# Fitting a nanobody to the loops of a bacterial NTPase

The site on this bacterial NTPase posed a mixed chemical problem. Much of it consisted of loops, whose exposed backbone offered hydrogen bonds only to precisely placed partners. Acidic and basic side chains lay among small nonpolar patches, so a binder had to match charge and shape at once.

Target sequence: MGALFLTGRPGVGKTTLLMRVLEGTKLRAGGFYTQEVREGGGRVGFRIRSLSGEEGTLARKGLGSPCRVGRYGVNVEDLERVGVAALEKAIAEAELIVVDEVATMELCSERFKEAVRKALDSGKPVLGTIQMKSHPFLDEVRSRSDVRVLEVKEGKEREILEEVKGWLTEQIGGHHGDLEGKGSSRRS

Starting nanobody (VHH, 125 residues): QVQLVESGGGSVQAGGSLRLSCAASGKISSIYVMGWFRQAPGKEREGVAALDVGDGRTYYADSVKGRFTVSLDNAKNTVYLQMNSLKPEDTALYYCAAARRRSLGSLPPDLYKYWGQGTQVTVSA

Backbone model:
Amino acid sequence: MGALFLTGRPGVGKTTLLMRVLEGTKLRAGGFYTQEVREGGGRVGFRIRSLSGEEGTLARKGLGSPCRVGRYGVNVEDLERVGVAALEKAIAEAELIVVDEVATMELCSERFKEAVRKALDSGKPVLGTIQMKSHPFLDEVRSRSDVRVLEVKEGKEREILEEVKGWLTEQIGGHHGDLEGKGSSRRS
Amino acid sequence: QVQLVESGGGSVQAGGSLRLSCAASGKISSIYVMGWFRQAPGKEREGVAALDVGDGRTYYADSVKGRFTVSLDNAKNTVYLQMNSLKPEDTALYYCAAARRRSLGSLPPDLYKYWGQGTQVTVSA
Repeated sequence: MGALFLTGRPGVGKTTLLMRVLEGTKLRAGGFYTQEVREGGGRVGFRIRSLSGEEGTLARKGLGSPCRVGRYGVNVEDLERVGVAALEKAIAEAELIVVDEVATMELCSERFKEAVRKALDSGKPVLGTIQMKSHPFLDEVRSRSDVRVLEVKEGKEREILEEVKGWLTEQIGGHHGDLEGKGSSRRS
Repeated sequence: QVQLVESGGGSVQAGGSLRLSCAASGKISSIYVMGWFRQAPGKEREGVAALDVGDGRTYYADSVKGRFTVSLDNAKNTVYLQMNSLKPEDTALYYCAAARRRSLGSLPPDLYKYWGQGTQVTVSA
């Protein structure tokens, strides 16, 4: 089993595209995703949500925290309570592991890094987003032989969507250890 | 292309029971999770219960565990919410929702694509 990460410029629609891939799939997904939070038309932070319904604050302007990314303080406690916990549950119980995003805010947590490594080593398909930025941990993830990275570019969203859906279909129907009438991967 | 119609709301005294129904129609073969949400005045919409229509697995908010039961009648494409031991804090507008994705639990509301119009539940002290 492998992993596929979408990457690209901030705001290019990586999370939206990832969520569209998940629509219509039969795989039981676990993990988390992130969304910006706006007040009065301005971005004030980011929330973190698990696919099992837990919610927390990932980062917020003015939040006191020993870990800051730009103007945002990172809520490491919520990142671990919601994000890391969701990954750990997905490793144990899901058919598809979703991680949105492997990025500098999330790297404030060593437990998060460990959970990502475990997810990638789990033998389960991993679908996620990863920040473009050069960083030792991000480079570690991208350099793995079982990790595929696709850049989302404006105007190419449909092509990327179909490619990711094709990859996901291969994870569903690919490699059964069973000889009953099959032995080849399927693509659509 | 999916329509959800709730019914069964009403007024009841604390300790009482109500059963909500949510009939689904249209292109329902793509629906993997049915959920119940509620919204009290001045509060955000919150998840109450959810059911995976494929394997029957159910999920509940902590505030309703042991009191509410979600179930599915496949023949009628109808999801029920049996609400027992009702409390005044259960007073809310209750919504049925449907999602085209599966998860290990109840999905957040922004991942539900289809919503009903809601049915009022009022629990008096």

Every structure and binding effect described here was predicted by computation, and none was measured. Residues are numbered sequentially along each chain, without an antibody numbering scheme.

In the starting model, the nanobody's third binding loop, CDR3, supplied most of the interface. CDR1 rested against target residues G24 to K26, and CDR2 faced target R28. Each mutant was made from, and compared with, the best design up to that point, called the working design.

## S106R and D110P

This pair of CDR3 mutations ranked far worse than the starting design. Binder S106 had shared a backbone hydrogen bond with target G53, while binder D110 had hydrogen-bonded to target Y33 and Q35 and formed a salt bridge with target R49.

The mutant could not be placed reliably on the target. Proline cannot replace a carboxylate's polar bonds and also restricts the backbone, but the bulky new arginine may have shared the blame.

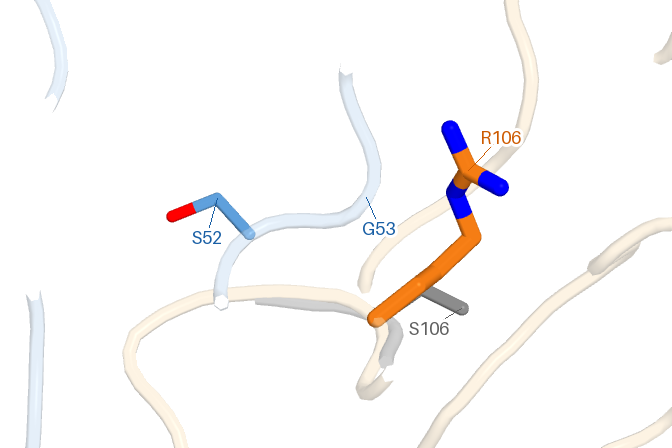
S106R is shown near target S52 and G53, with the old side chain in gray, the new one in orange and the target's residues in blue. Throughout, dashed lines are the polar contacts of just the one model drawn; the description keeps to bonds found in a majority of the models.

## I28T

I28T, in CDR1, was predicted to be harmless but offered no gain, and it was not kept. Neither isoleucine nor threonine made lasting contact with the target, which probably explained why added polarity mattered so little.

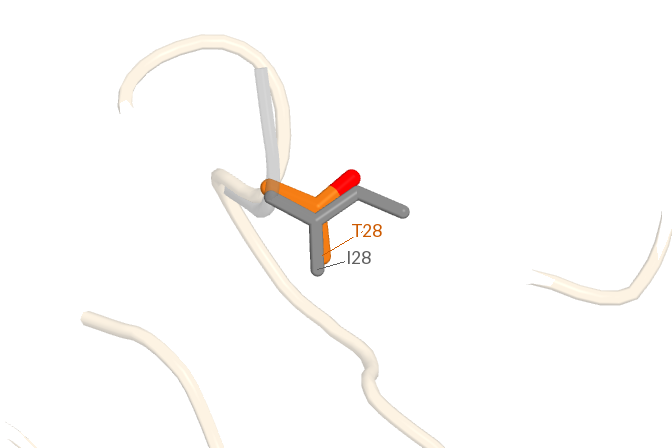
I28T is shown with no target residue near enough to be drawn.

## R102E and P108I

Together, R102E and P108I in CDR3 were expected to reduce affinity sharply. Binder R102 had hydrogen-bonded to the backbone of target K26 and A29 and lain against target K26 and R28. Binder P108 had rested on target Y33 and G53.

Glutamate might seem a better neighbor for positive R28, yet the mutant yielded no trustworthy complex. Losing arginine's reach, proline's rigidity or both may have outweighed any relief of repulsion.

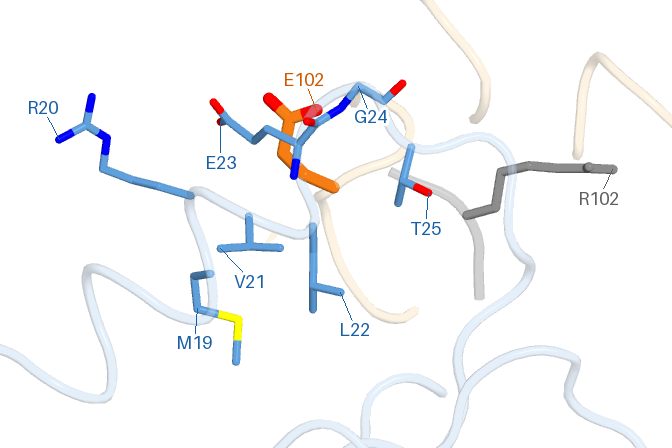
R102E is shown with the mutant laid onto the earlier design's pose, beside target residues M19 to T25.

## S106L

The CDR3 mutation S106L ranked better and entered the working design. The backbone at this position kept its hydrogen bond to target G53 and added one to target S52, while the backbone of binder L104 gained a bond to target K89. Because these gains involved the binder's main chain, leucine may have acted by settling the loop into a better position.

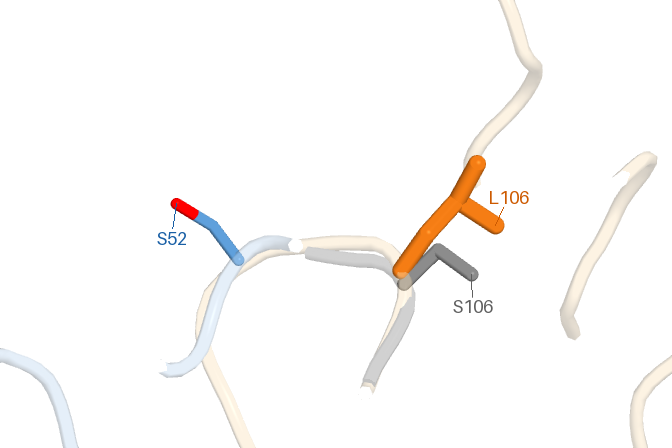
S106L is shown beside target S52.

## R100K and S103D

Combining R100K with S103D in CDR3 was predicted to be very harmful. Binder R100 had lain against target E23, forming a salt bridge, and shared a backbone hydrogen bond with target G24. Binder S103 had hydrogen-bonded to target R28 and L51.

No dependable binding geometry emerged. Lysine preserved the charge but lacked arginine's broad hydrogen-bonding group, and aspartate brought a charge to a position beside nonpolar L51. Either could have been responsible.

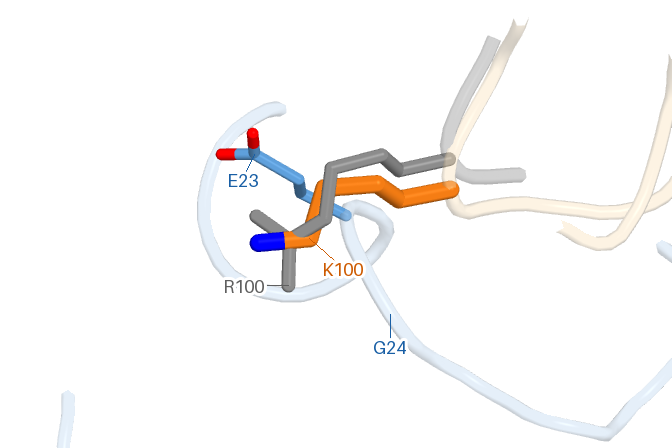
R100K is shown with target E23 and G24.

## R102Y

On its own, R102Y ranked far worse than the working design. This CDR3 arginine had stretched along the target loop from K26 to A29, and with tyrosine the nanobody's placement became uncertain. A rigid ring presumably could not reproduce the flexible chain's fit and its hydrogen bond to the K26 backbone. Removing a like charge near target R28 was evidently not enough to improve the design.

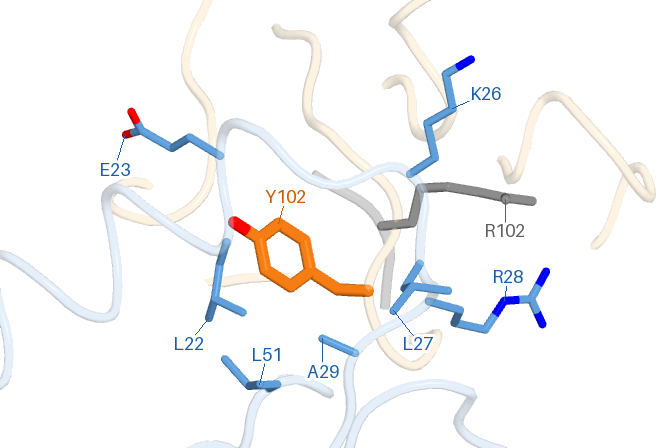
R102Y is shown among target L22, E23, K26 to A29 and L51.

## Y32M and D52E

Y32M in CDR1 and D52E in CDR2 were jointly expected to reduce affinity. Methionine still touched target T25 and K26 but lost the tyrosine's packing and hydrogen bond with target G24. Glutamate preserved the aspartate's salt bridge to target R28. Around target E23, binder R101 gained a salt bridge and binder R100 lost its packing.

The missing G24 contacts offered a plausible cause, although a cost from the longer acid could not be excluded.

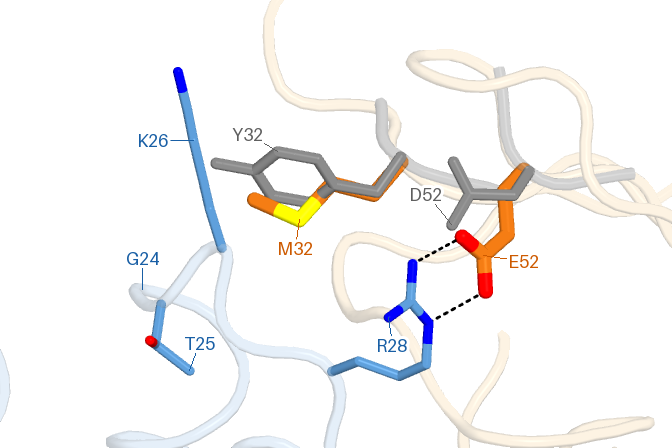
Y32M and D52E are shown with target G24, T25, K26 and R28.

## L106M and L107A

These neighboring CDR3 mutations were predicted to be helpful, and both were carried forward. Binder L106 had made backbone hydrogen bonds to target S52 and G53, whereas methionine only grazed target L51 to G53. Alanine, like the leucine before it, touched the target lightly.

Binder R101 gained packing against target L22, but packing against target E23 and the hydrogen bond to target K89 were lost. These contacts did not explain the improvement, and neither mutation could be credited alone.

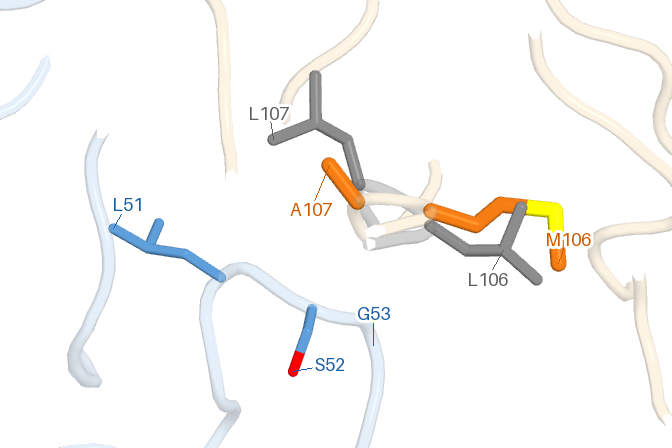
L106M and L107A are shown next to target L51, S52 and G53.

## M106S

Restoring the original serine with M106S ranked worse, so methionine stayed. Light contact with target L51, S52 and G53 shrank to a brush with S52, although binder R100 regained its packing against target E23. Taken with S106L, this suggested that the position favored a larger nonpolar side chain, perhaps for its effect on the shape of CDR3.

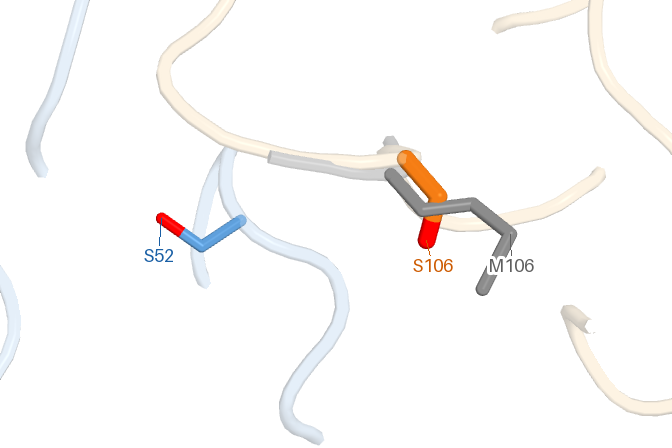
M106S is shown near target S52.

## S103L

S103L, in CDR3, was expected to enhance affinity and joined the working design. Serine had rested on target L51 and hydrogen-bonded to its backbone. Leucine gave up that bond and made only glancing contact with target R28, A29 and L51.

Elsewhere, binder R57 traded packing against target R28 for a salt bridge with target E93. Binder R100 and R101 gained packing against target E23 and M19, respectively, while binder Y32 lost it with target T25. The benefit may therefore have come from a small resettling of the whole interface.

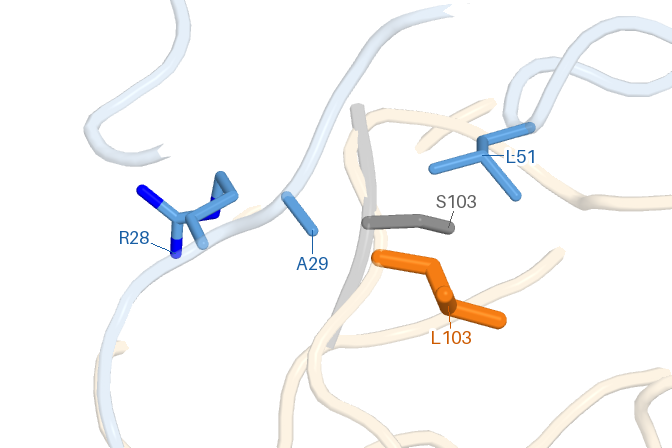
S103L is shown with target R28, A29 and L51.

## L111F

L111F, late in CDR3, was predicted to be strongly harmful. Leucine had leaned on target Y33, and phenylalanine reached target M19 and L51 as well. However, binder R101 lost its packing with M19 and its salt bridge to target E23, and the backbone of binder L104 lost a hydrogen bond to target S52. The ring may have won its extra contacts by displacing the rest of the loop.

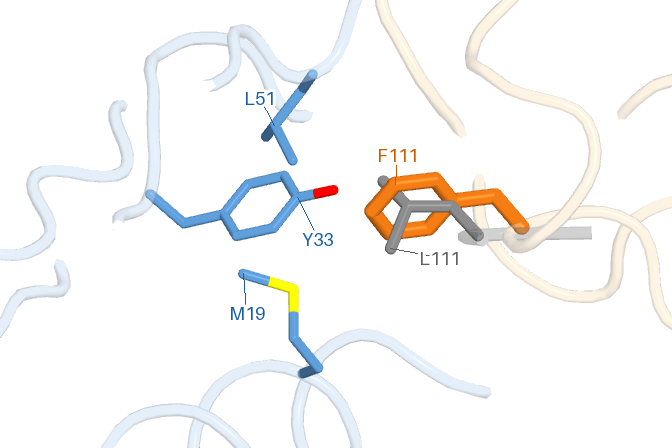
L111F is shown among target M19, Y33 and L51.

## R101M

The CDR3 mutant R101M ranked about level with the working design, which kept its arginine. Methionine still lay against target L22 and E23, but lost the salt bridge to E23 and the contacts with target M19. Binder L111 picked up packing against M19, and the bridge from binder R57 to target E93 disappeared.

Nonpolar contact apparently sufficed here. Exposed salt bridges often contribute little, because water competes for both partners.

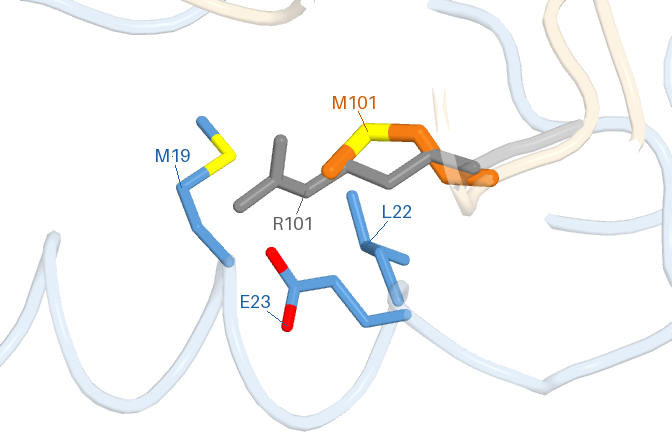
R101M is shown beside target M19, L22 and E23.

## M106S and L111F

A large drop in affinity was expected when M106S and L111F were combined. Binder M106 had skimmed target L51 and S52, and binder L111 had rested on target Y33, but the mutant gave no credible arrangement to compare. Each CDR3 mutation had already ranked worse separately, and neither appeared to compensate for the other.

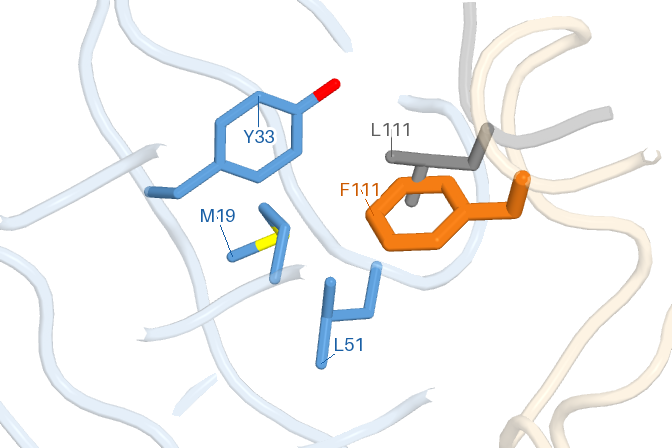
L111F from the double mutant is shown with target M19, Y33 and L51.

## A107L

Putting leucine back into CDR3 with A107L ranked far worse. In the working design, binder A107 shared a backbone hydrogen bond with target L51, while the mutant could not be positioned with confidence.

A small side chain probably allowed that close approach. Leucine had been accommodated in the starting design, so the preference for alanine may have depended on the loop now carrying L103 and M106.

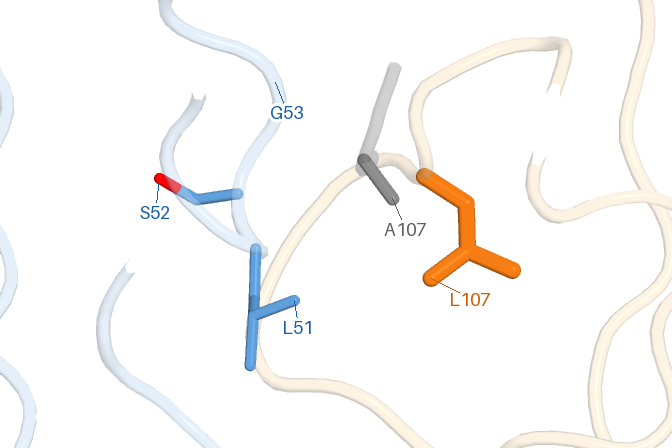
A107L is shown near target L51, S52 and G53.

## L111I

L111I was predicted to be very harmful. Isoleucine kept the leucine's contact with target Y33 and added target L51, but binder R100 and R102 lost their packing against target E23 and L27, respectively. Isoleucine matches leucine in size but branches nearer the backbone. As with phenylalanine, a different shape here seemed to disturb other parts of CDR3.

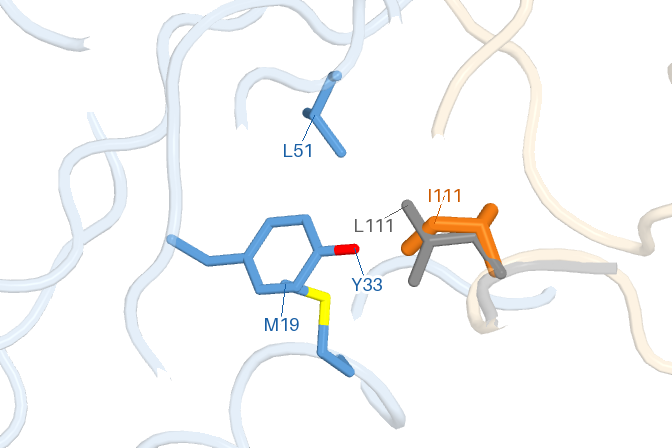
L111I is shown with target M19, Y33 and L51.

## Y32V

In CDR1, Y32V was expected to reduce affinity. Tyrosine had lain against target G24 and K26 and hydrogen-bonded to the G24 backbone, whereas valine made no persistent contact. Binder R57 also shifted from target E93 to R28. Valine was probably too short, and the result agreed with the earlier mutant containing Y32M, which had also lost the bond to G24.

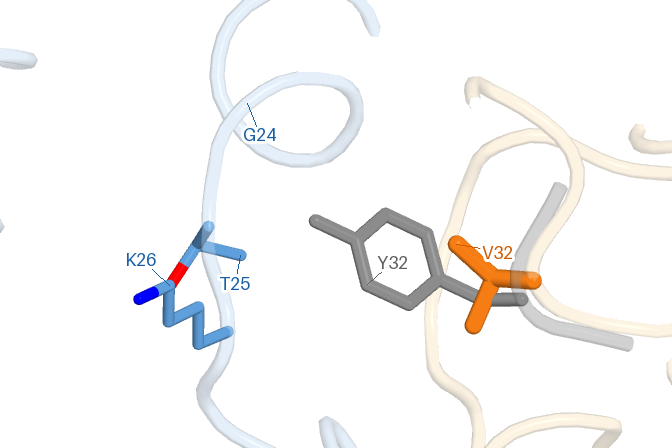
Y32V is shown beside target G24, T25 and K26.

## D55G

The CDR2 mutation D55G ranked worse. Aspartate had formed a salt bridge with target R28, and glycine offered no stable contact in its place. Binder R57 again left target E93 to lie against R28. Removing the acid probably left these neighboring positive charges less well balanced, and glycine may also have loosened the loop.

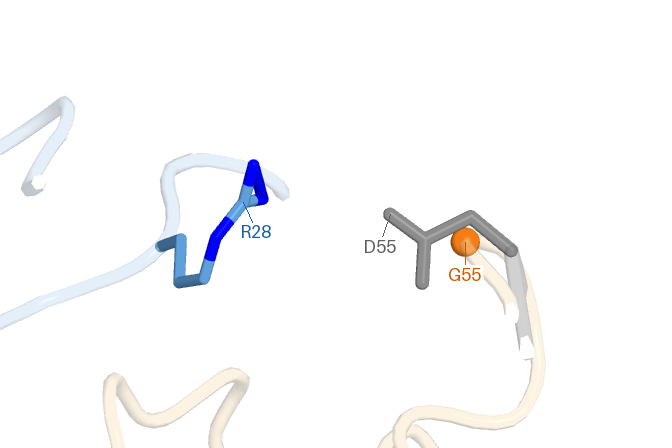
D55G is shown next to target R28.

## The final design: S103L, S106M and L107A

The best design overall differed from the start by these three CDR3 mutations. It ranked far better than the starting nanobody, and its interface was predicted with confidence.

Final sequence: QVQLVESGGGSVQAGGSLRLSCAASGKISSIYVMGWFRQAPGKEREGVAALDVGDGRTYYADSVKGRFTVSLDNAKNTVYLQMNSLKPEDTALYYCAAARRRLLGMAPPDLYKYWGQGTQVTVSA

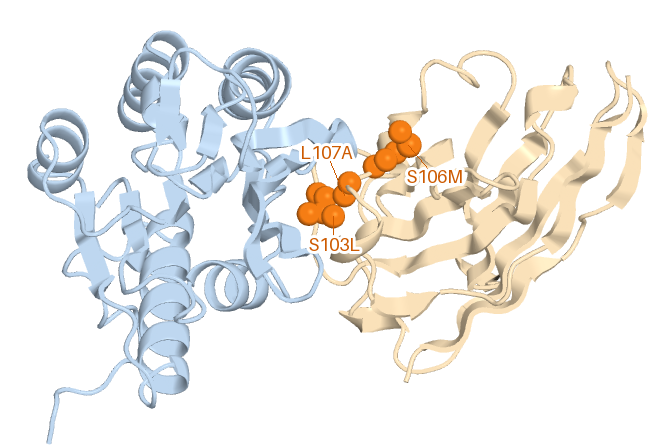
The final complex is shown with the target in pale blue, the binder in pale orange and the side chains that differ from the start as orange spheres.

## What the predictions favored

The predictions favored a binder that followed the target's exposed backbone. Tyrosine at binder position 32 reached target G24, and arginine at 102 ran along target K26 to A29 despite the like charge nearby. Acids at binder positions 52 and 55 paired with target R28, with direct support for keeping D55. Binder R100, P108 and D110 also carried modelled contacts but were changed only in double mutants, and L104, nestled against target R28, G30, K89, E93 and A94, was never varied.

Within CDR3, the preferred pattern was leucine at 103, a larger nonpolar residue such as methionine at 106, small alanine beside it at 107, and leucine at 111. Position 101 accepted either arginine or methionine.

The models argued against tyrosine at 102, serine at 106, leucine at 107 in the remodelled loop, phenylalanine or isoleucine at 111, and shortened side chains at 32 or 55. Extra contact at a single residue was a poor guide, and the favored side chains appeared to be those that let CDR3 fit the target as a whole.